User: The target is a bacterial antibiotic biosynthesis monooxygenase: MGRVSLVVTIGFEPESKAEILRALLEHRARCLRDEPGTLQFEVMVPAEDACKLVLFELYADASALAAHSQGPSIGLYRKDVAGKITTSVKYTCTMGDEPTPR

The starting binder is this nanobody: QVQLQESGGGLVQAGGSLRVSCAASGRIPDINAMAWFRQAPGKEREFLAAMNDFGNTKYGDSVRGRFTISRDYAKNSVDLQLDGLRPEDTAVYYCAANLNTFDVYRASAVEYWGQGTQVTVSS

A model of the two together, with the target as the first chain:
């Protein structure tokens, strides 16, 4: 029963960046406030690529990730950015300093 | 590891409608994109529709305007509403999912497949 992390790169047209970043930061704030199992949520802005954002998210366990994925905040975020995120690469990880789940 | 279970297939008359559904389960069911394909006897799997985790959709040319994909993120499920069905739509309909990428548009890039559900359209 170990922590789960996500490393996510999302892509979009550069005209959408300000709106997506605003919505994502609001989503982050709600998650950190309202979801006890959401331990860390970082939104990173690439220095030289206007078409991308990079996220790091950390959850207490798989149930916490499921609660986040089914929660009200991600629903609001999806509405805010509907149709604007055109590419994504997501790595769902366990933590390398923790035992492999049986 | 993700398991995909399709449902909703069956026999329907030409011009009719059908809704096929797919539910994903697994230890870490955080799905980046889901899609539907179909395969008629003797043919390769054909891409029909996809939706990523943020609602962006793509449709195959042969079904554009007739089929509608939707996702229920709380249930980790994806539906395909099949309208205006024709005998040529008769096939096994397969659910597809990728955990890591959005690239569910080509069968060779799909990470996980369901078992399929039969749709048969009578004239």
């Amino acid at each position: 029963m170990g922590r789960v992390s996500l490393v996510v790169t999302i892509g979009f047209e550069p005209e959408s960046k300000a709106e997506i970043l605003r919505a994502l930061l609001e989503h982050r704030a709600r998650c950190l406030r309202d979801e006890p199992g959401t331990l860390q949520f970082e939104v990173m802005v690439p220095a030289e690529d206007a078409c991308k954002l990079v996220l790091f998210e950390l959850y207490a366990d798989a149930s916490a990730l499921a609660a986040h994925s089914q929660g009200p905040s991600i629903g609001l975020y999806r509405k805010d950015v509907a149709g604007k995120i055109t590419t994504s690469v997501k790595y769902t990880c366990t933590m390398g300093d923790e035992p492999t789940p049986r | 590891q993700v398991q995909l279970q399709e449902s909703g297939g069956g026999l329907v008359q030409a011009g009719g409608s059908l809704r096929v559904s797919c539910a994903a389960s697994g230890r870490i069911p955080d799905i980046n994109a889901m899609a539907w394909f179909r395969q008629a006897p003797g043919k390769e799997r054909e891409f029909l529709a996809a939706m990523n985790d943020f609602g962006n959709t793509k449709y195959g040319d042969s079904v554009r305007g007739r089929f509608t994909i939707s996702r229920d993120y709380a249930k980790n499920s994806v539906d395909l509403q099949l309208d205006g069905l024709r005998p040529e739509d008769t096939a096994v309909y397969y659910c597809a999912a990728n955990l890591n990428t959005f690239d569910v548009y080509r069968a060779s890039a799909v990470e996980y497949w369901g078992q399929g559900t039969q749709v048969t359209v009578s004239s």

Where do they meet?

Advisor: The nanobody lies along the target's Thr86–Thr92 strand, the loop before it, and helical residues including Tyr77 and Arg78. Numbering is sequential along each chain, with no antibody scheme. All structures and binding effects here are computed estimates, untested by experiment. Each round is compared with the reference, the best design so far.

User: What does Phe102→Tyr in CDR3 do?

Advisor: Predicted affinity is essentially unchanged, so the reference stays. Either ring rests against target Thr86, Thr87 and Ser88, and tyrosine also reaches Ile85. Elsewhere, new hydrogen bonds to target Lys90 may offset lost polar contacts, including binder Asp30's salt bridge.

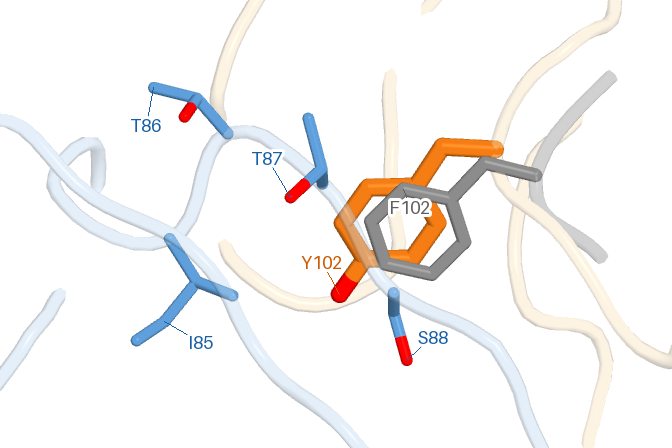
Phe102→Tyr, with the old side chain gray, the new one orange and target Ile85 through Ser88 blue. The close-ups each come from a single predicted structure, whose polar contacts are dashed; a bond that most other predictions lack is treated as absent in the text.

User: And Asn100→Gln, also in CDR3?

Advisor: Predicted affinity rises sharply, and this becomes the reference. The backbone hydrogen bond with target Lys90 persists, while the longer side chain now meets Tyr91. That extra reach plausibly helps.

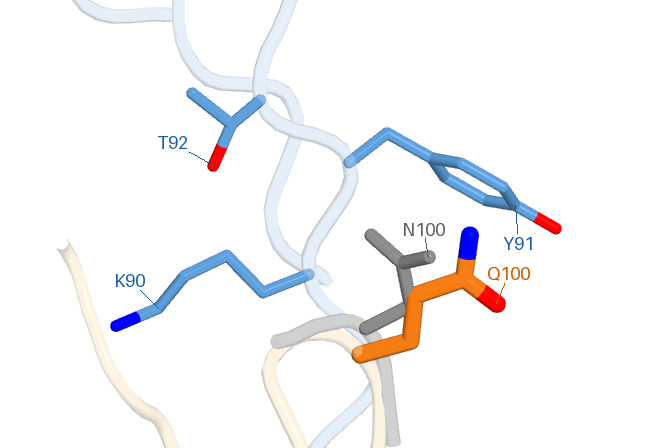
Asn100→Gln beside target Lys90, Tyr91 and Thr92.

User: What about Asn56→Tyr in CDR2 with Leu99→Phe in CDR3?

Advisor: The pair comes out level in the prediction and is not kept. Position 56 trades a hydrogen bond to the target's Ile85 backbone for contact with Thr86, and binder Asn52 takes over that bond. Either residue at 99 only grazes target Lys90.

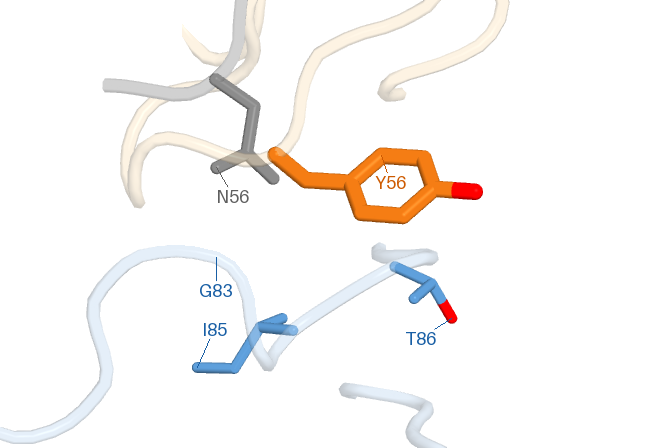
Asn56→Tyr near target Gly83, Ile85 and Thr86.

User: How do Arg27→Phe and Ile28→Val fare in CDR1?

Advisor: The modelled interface holds steady, as does the reference. Phe27 still touches target Met1 but cannot make arginine's hydrogen bond to the Pro101 backbone. The shorter Val28 loses target Val4 and only brushes Thr92. These contacts seem dispensable.

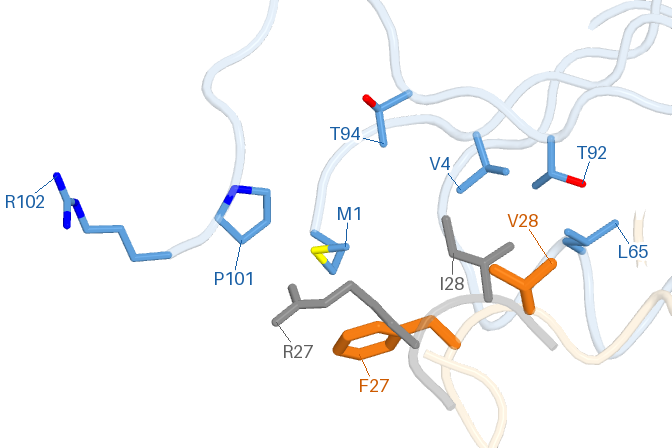
Arg27→Phe and Ile28→Val among target residues including Met1, Val4, Thr92 and Pro101.

User: What happens with Asp53→Gln in CDR2?

Advisor: Predicted affinity falls steeply, and the swap is dropped. Asp53 forms salt bridges with target Arg78 and Lys90, which neutral glutamine cannot do. The variant has no reliable modelled placement, so lost charge pairing is a likely but inferred cause.

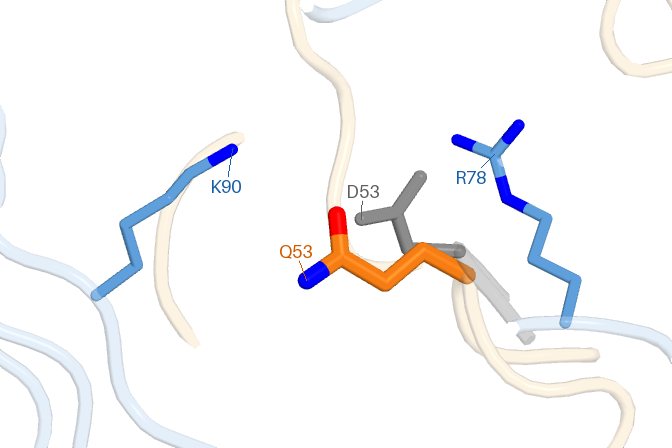
Asp53→Gln with target Arg78 and Lys90.

User: And its neighbour, Phe54→Glu?

Advisor: It comes out far behind in the prediction and is discarded. Phe54 sits against target Tyr77, Val81 and Ile85. Glutamate retains Tyr77 and hydrogen-bonds to Ser88, but loses the two aliphatic partners. A charge probably suits this hydrophobic patch poorly.

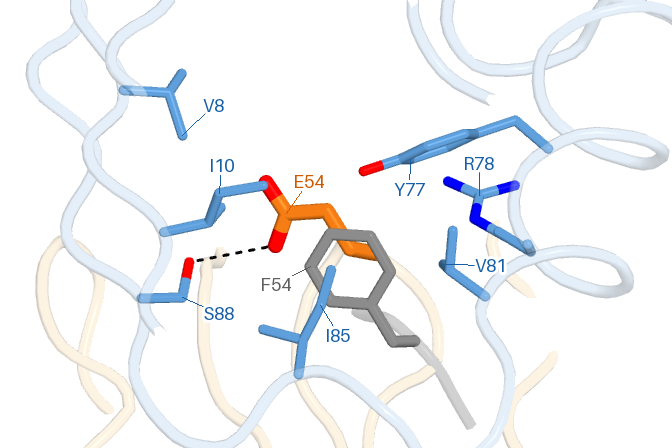
Phe54→Glu among target residues including Tyr77, Val81, Ile85 and Ser88.

User: What about Phe54→Arg with Leu99→Asp?

Advisor: The modelled interface deteriorates severely, so the reference stands. No dependable arrangement emerges to show new contacts. Losing the ring from the hydrophobic patch could explain it, though the two swaps cannot be separated.

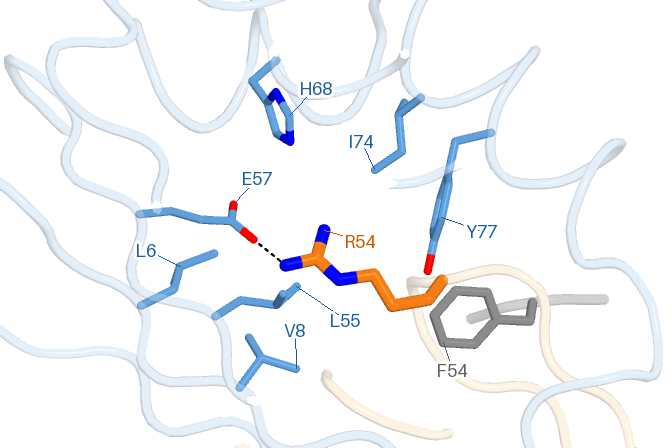
Phe54→Arg with target residues including Leu6, Val8, Ile74 and Tyr77.

User: How about Phe54→Ile with Phe102→Asn?

Advisor: Predicted affinity is lower, and neither is kept. Ile54 reaches only Ile85 of the target patch, Asn102 just skims Thr86 through Ser88, and binder Asp53 loses its bridge to Arg78. Both side chains shrink, and either could be responsible.

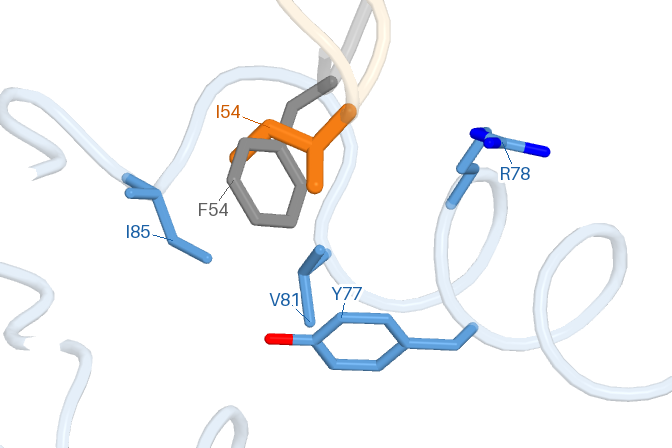
Phe54→Ile near target Tyr77, Arg78, Val81 and Ile85.

User: And Phe54→Val with Leu99→Phe?

Advisor: This pair lands far behind in the prediction and is set aside. Its position on the target is uncertain. Phe99 is tolerated in round three, so suspicion falls on valine, probably too small to span target Tyr77, Val81 and Ile85.

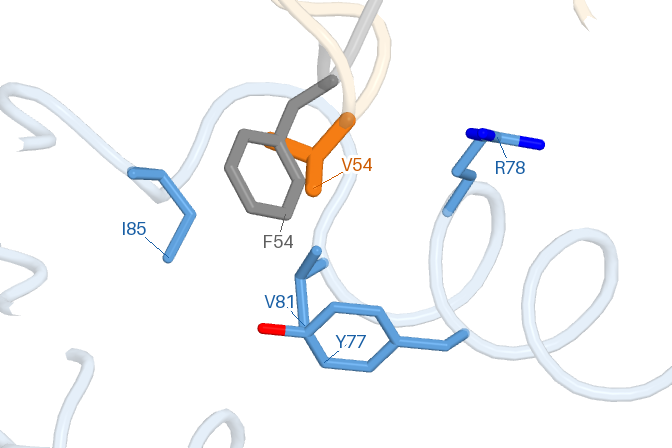
Phe54→Val near target Tyr77, Arg78, Val81 and Ile85.

User: What does Phe102→Trp do?

Advisor: Predicted affinity falls a long way, leaving the reference in place. Phenylalanine lies along target Ile85 through Ser88, whereas the tryptophan variant finds no trustworthy fit. The larger ring system may crowd the strand.

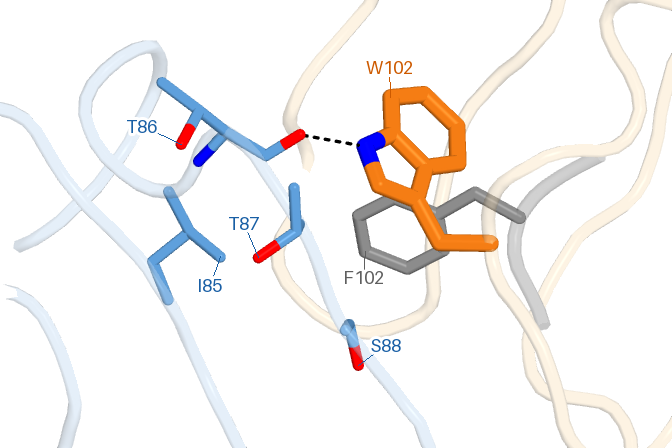
Phe102→Trp beside target Ile85 through Ser88.

User: What about Asp30→Gly in CDR1 with Phe102→Tyr?

Advisor: The modelled interface deteriorates, and the pair is dropped. Glycine gives up the salt bridge to target Lys90, while Tyr102 keeps phenylalanine's partners. Tyrosine's neutral first round points toward glycine, but the bridge disappears there too, so added loop flexibility may matter.

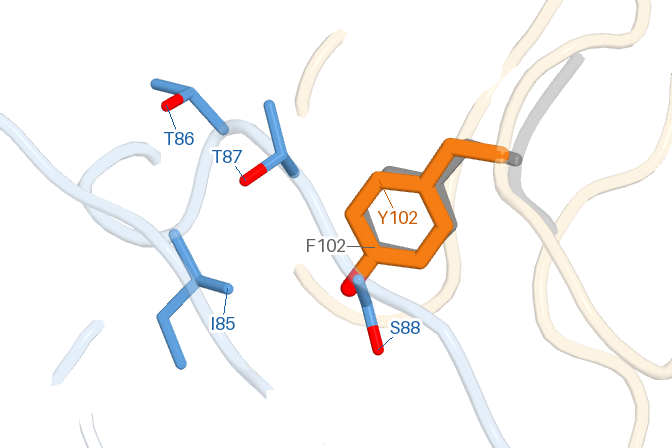
Phe102→Tyr alongside target Ile85 through Ser88.

User: And Asn56→Tyr with Phe102→Asp?

Advisor: Predicted affinity is much higher, making this the reference. Tyr56 rests against target Gly83 and Thr86. Asp102 covers less of the strand than the ring, but hydrogen-bonds to the target's Ser88 backbone through both backbone and side chain. Binder Asn32 and Asn52 also gain bonds to the target backbone. An exposed strand edge plausibly rewards such partners, although neither swap is isolated.

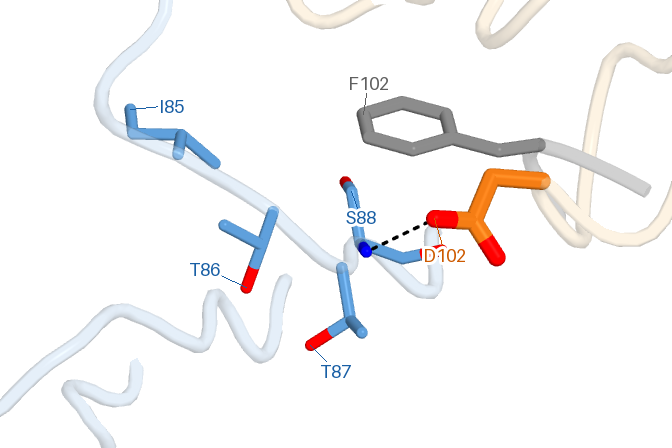
Phe102→Asp against target Ile85 through Ser88.

User: What does Leu99→Arg do alone?

Advisor: Predicted affinity hardly moves, so the reference stays. Like leucine, arginine only grazes target Lys90. Binder Asp53 loses its bridge to that lysine without evident cost.

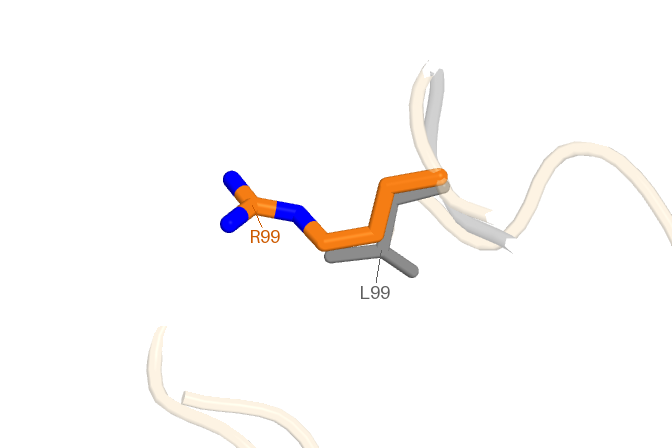
Leu99→Arg, with no target residue near enough to draw.

User: And Pro29→Asp in CDR1 together with Leu99→Arg?

Advisor: The pair comes out ahead in the prediction and becomes the reference. Proline touches only target Leu65; aspartate adds Ala66 and Ser69, hydrogen-bonding to the serine. Binder Asp30 gains a bond to target Thr92, which Arg99 brushes. Since arginine alone is neutral, Asp29's hold on the helix probably drives the gain, perhaps with arginine's help.

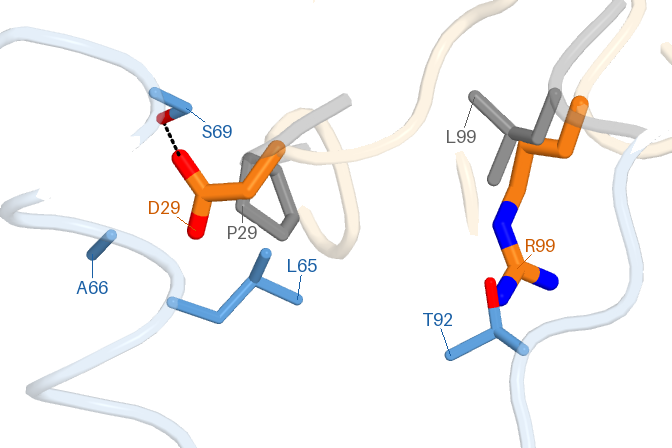
Pro29→Asp and Leu99→Arg with target Leu65, Ala66, Ser69 and Thr92.

User: What about Arg99→Asn?

Advisor: Predicted affinity falls, so arginine stays. Asparagine loses the light touch on target Thr92, and binder Asp29 loses its Leu65 contact and Ser69 bond. Arg99 may therefore support CDR1 indirectly.

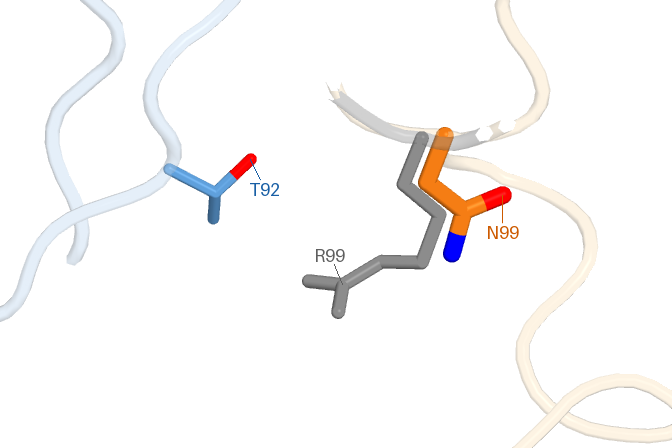
Arg99→Asn near target Thr92.

User: And Arg99→Asp?

Advisor: It trails the reference in the prediction and is not adopted. The same Thr92, Leu65 and Ser69 contacts on the target vanish. Neutral and acidic replacements behave alike, suggesting that the cost comes from losing arginine.

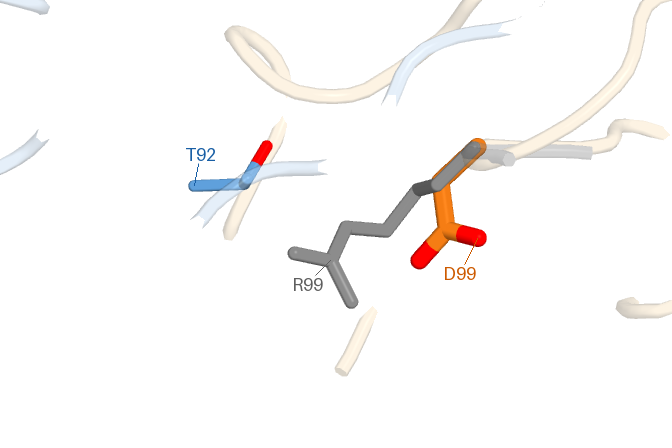
Arg99→Asp near target Thr92.

User: How do Arg99→Gln and Asp102→Arg fare?

Advisor: The modelled interface deteriorates greatly, and both are rejected. The nanobody shifts: Gln99 has no lasting target contact, Arg102 gives up the bonds to target Ser88 and merely brushes Tyr91, and binder Asp29 leaves the helix. Losing the strand anchor probably compounds the change at 99.

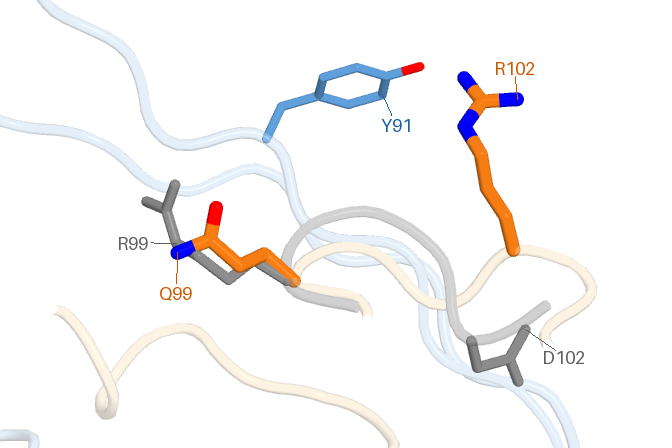
Asp102→Arg and Arg99→Gln near target Tyr91, with the old binder overlaid on the new pose.

User: What about Gly55→Ala in CDR2 with Tyr105→Glu in CDR3?

Advisor: Predicted affinity is about the same, and the reference stays. Glycine skims target Gly83, while alanine's methyl meets Ala82 and binder Tyr56 gains Ile85, without clear benefit. Neither residue at 105 consistently touches the target.

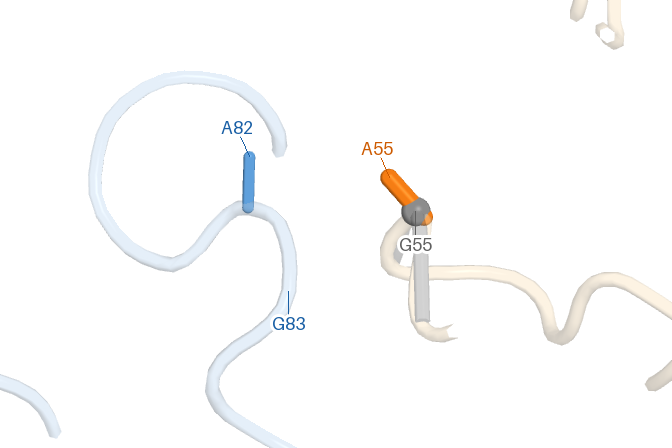
Gly55→Ala beside target Ala82 and Gly83.

User: Which design is best overall?

Advisor: The one from round fourteen, carrying Pro29→Asp, Asn56→Tyr, Leu99→Arg, Asn100→Gln and Phe102→Asp. Its interface is confidently modelled, and its predicted affinity is far above the start's.

Its sequence is: QVQLQESGGGLVQAGGSLRVSCAASGRIDDINAMAWFRQAPGKEREFLAAMNDFGYTKYGDSVRGRFTISRDYAKNSVDLQLDGLRPEDTAVYYCAANRQTDDVYRASAVEYWGQGTQVTVSS

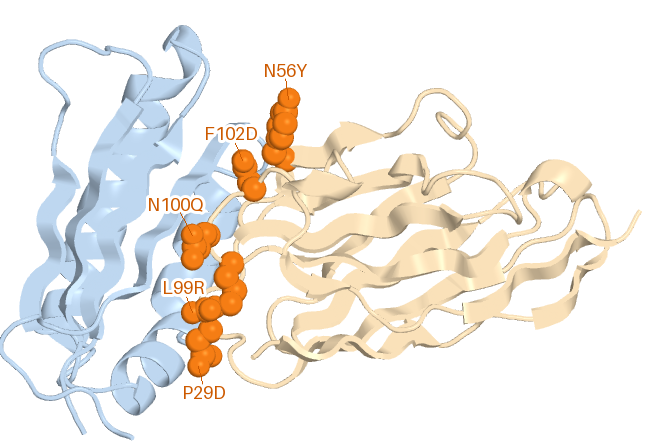
The final complex, with the target pale blue, the binder pale orange and the changed side chains as orange spheres.

User: What does this target want from a binder?

Advisor: The predictions favor an aromatic ring at binder position 54, covering target Tyr77, Val81 and Ile85, next to an acid at 53 pairing with target Arg78 and Lys90.

Along the target strand they favor hydrogen bonding: Gln100 to Lys90, and Asp102 to Ser88, the latter in company with Tyr56 against Gly83 and Thr86. Gln100's early contact with target Tyr91 is not evident in the final model, so its advantage is only partly explained. In CDR1, they favor Asp29 bonding to target Ser69, apparently supported by Arg99, and Asp30 bonding to Thr92.

Binder positions 27, 28, 55 and 105 tolerate the swaps tried. The predictions argue against neutralizing Asp53, putting charged or smaller residues at 54, placing tryptophan or probably arginine at 102, and shortening Arg99 once Asp29 is present.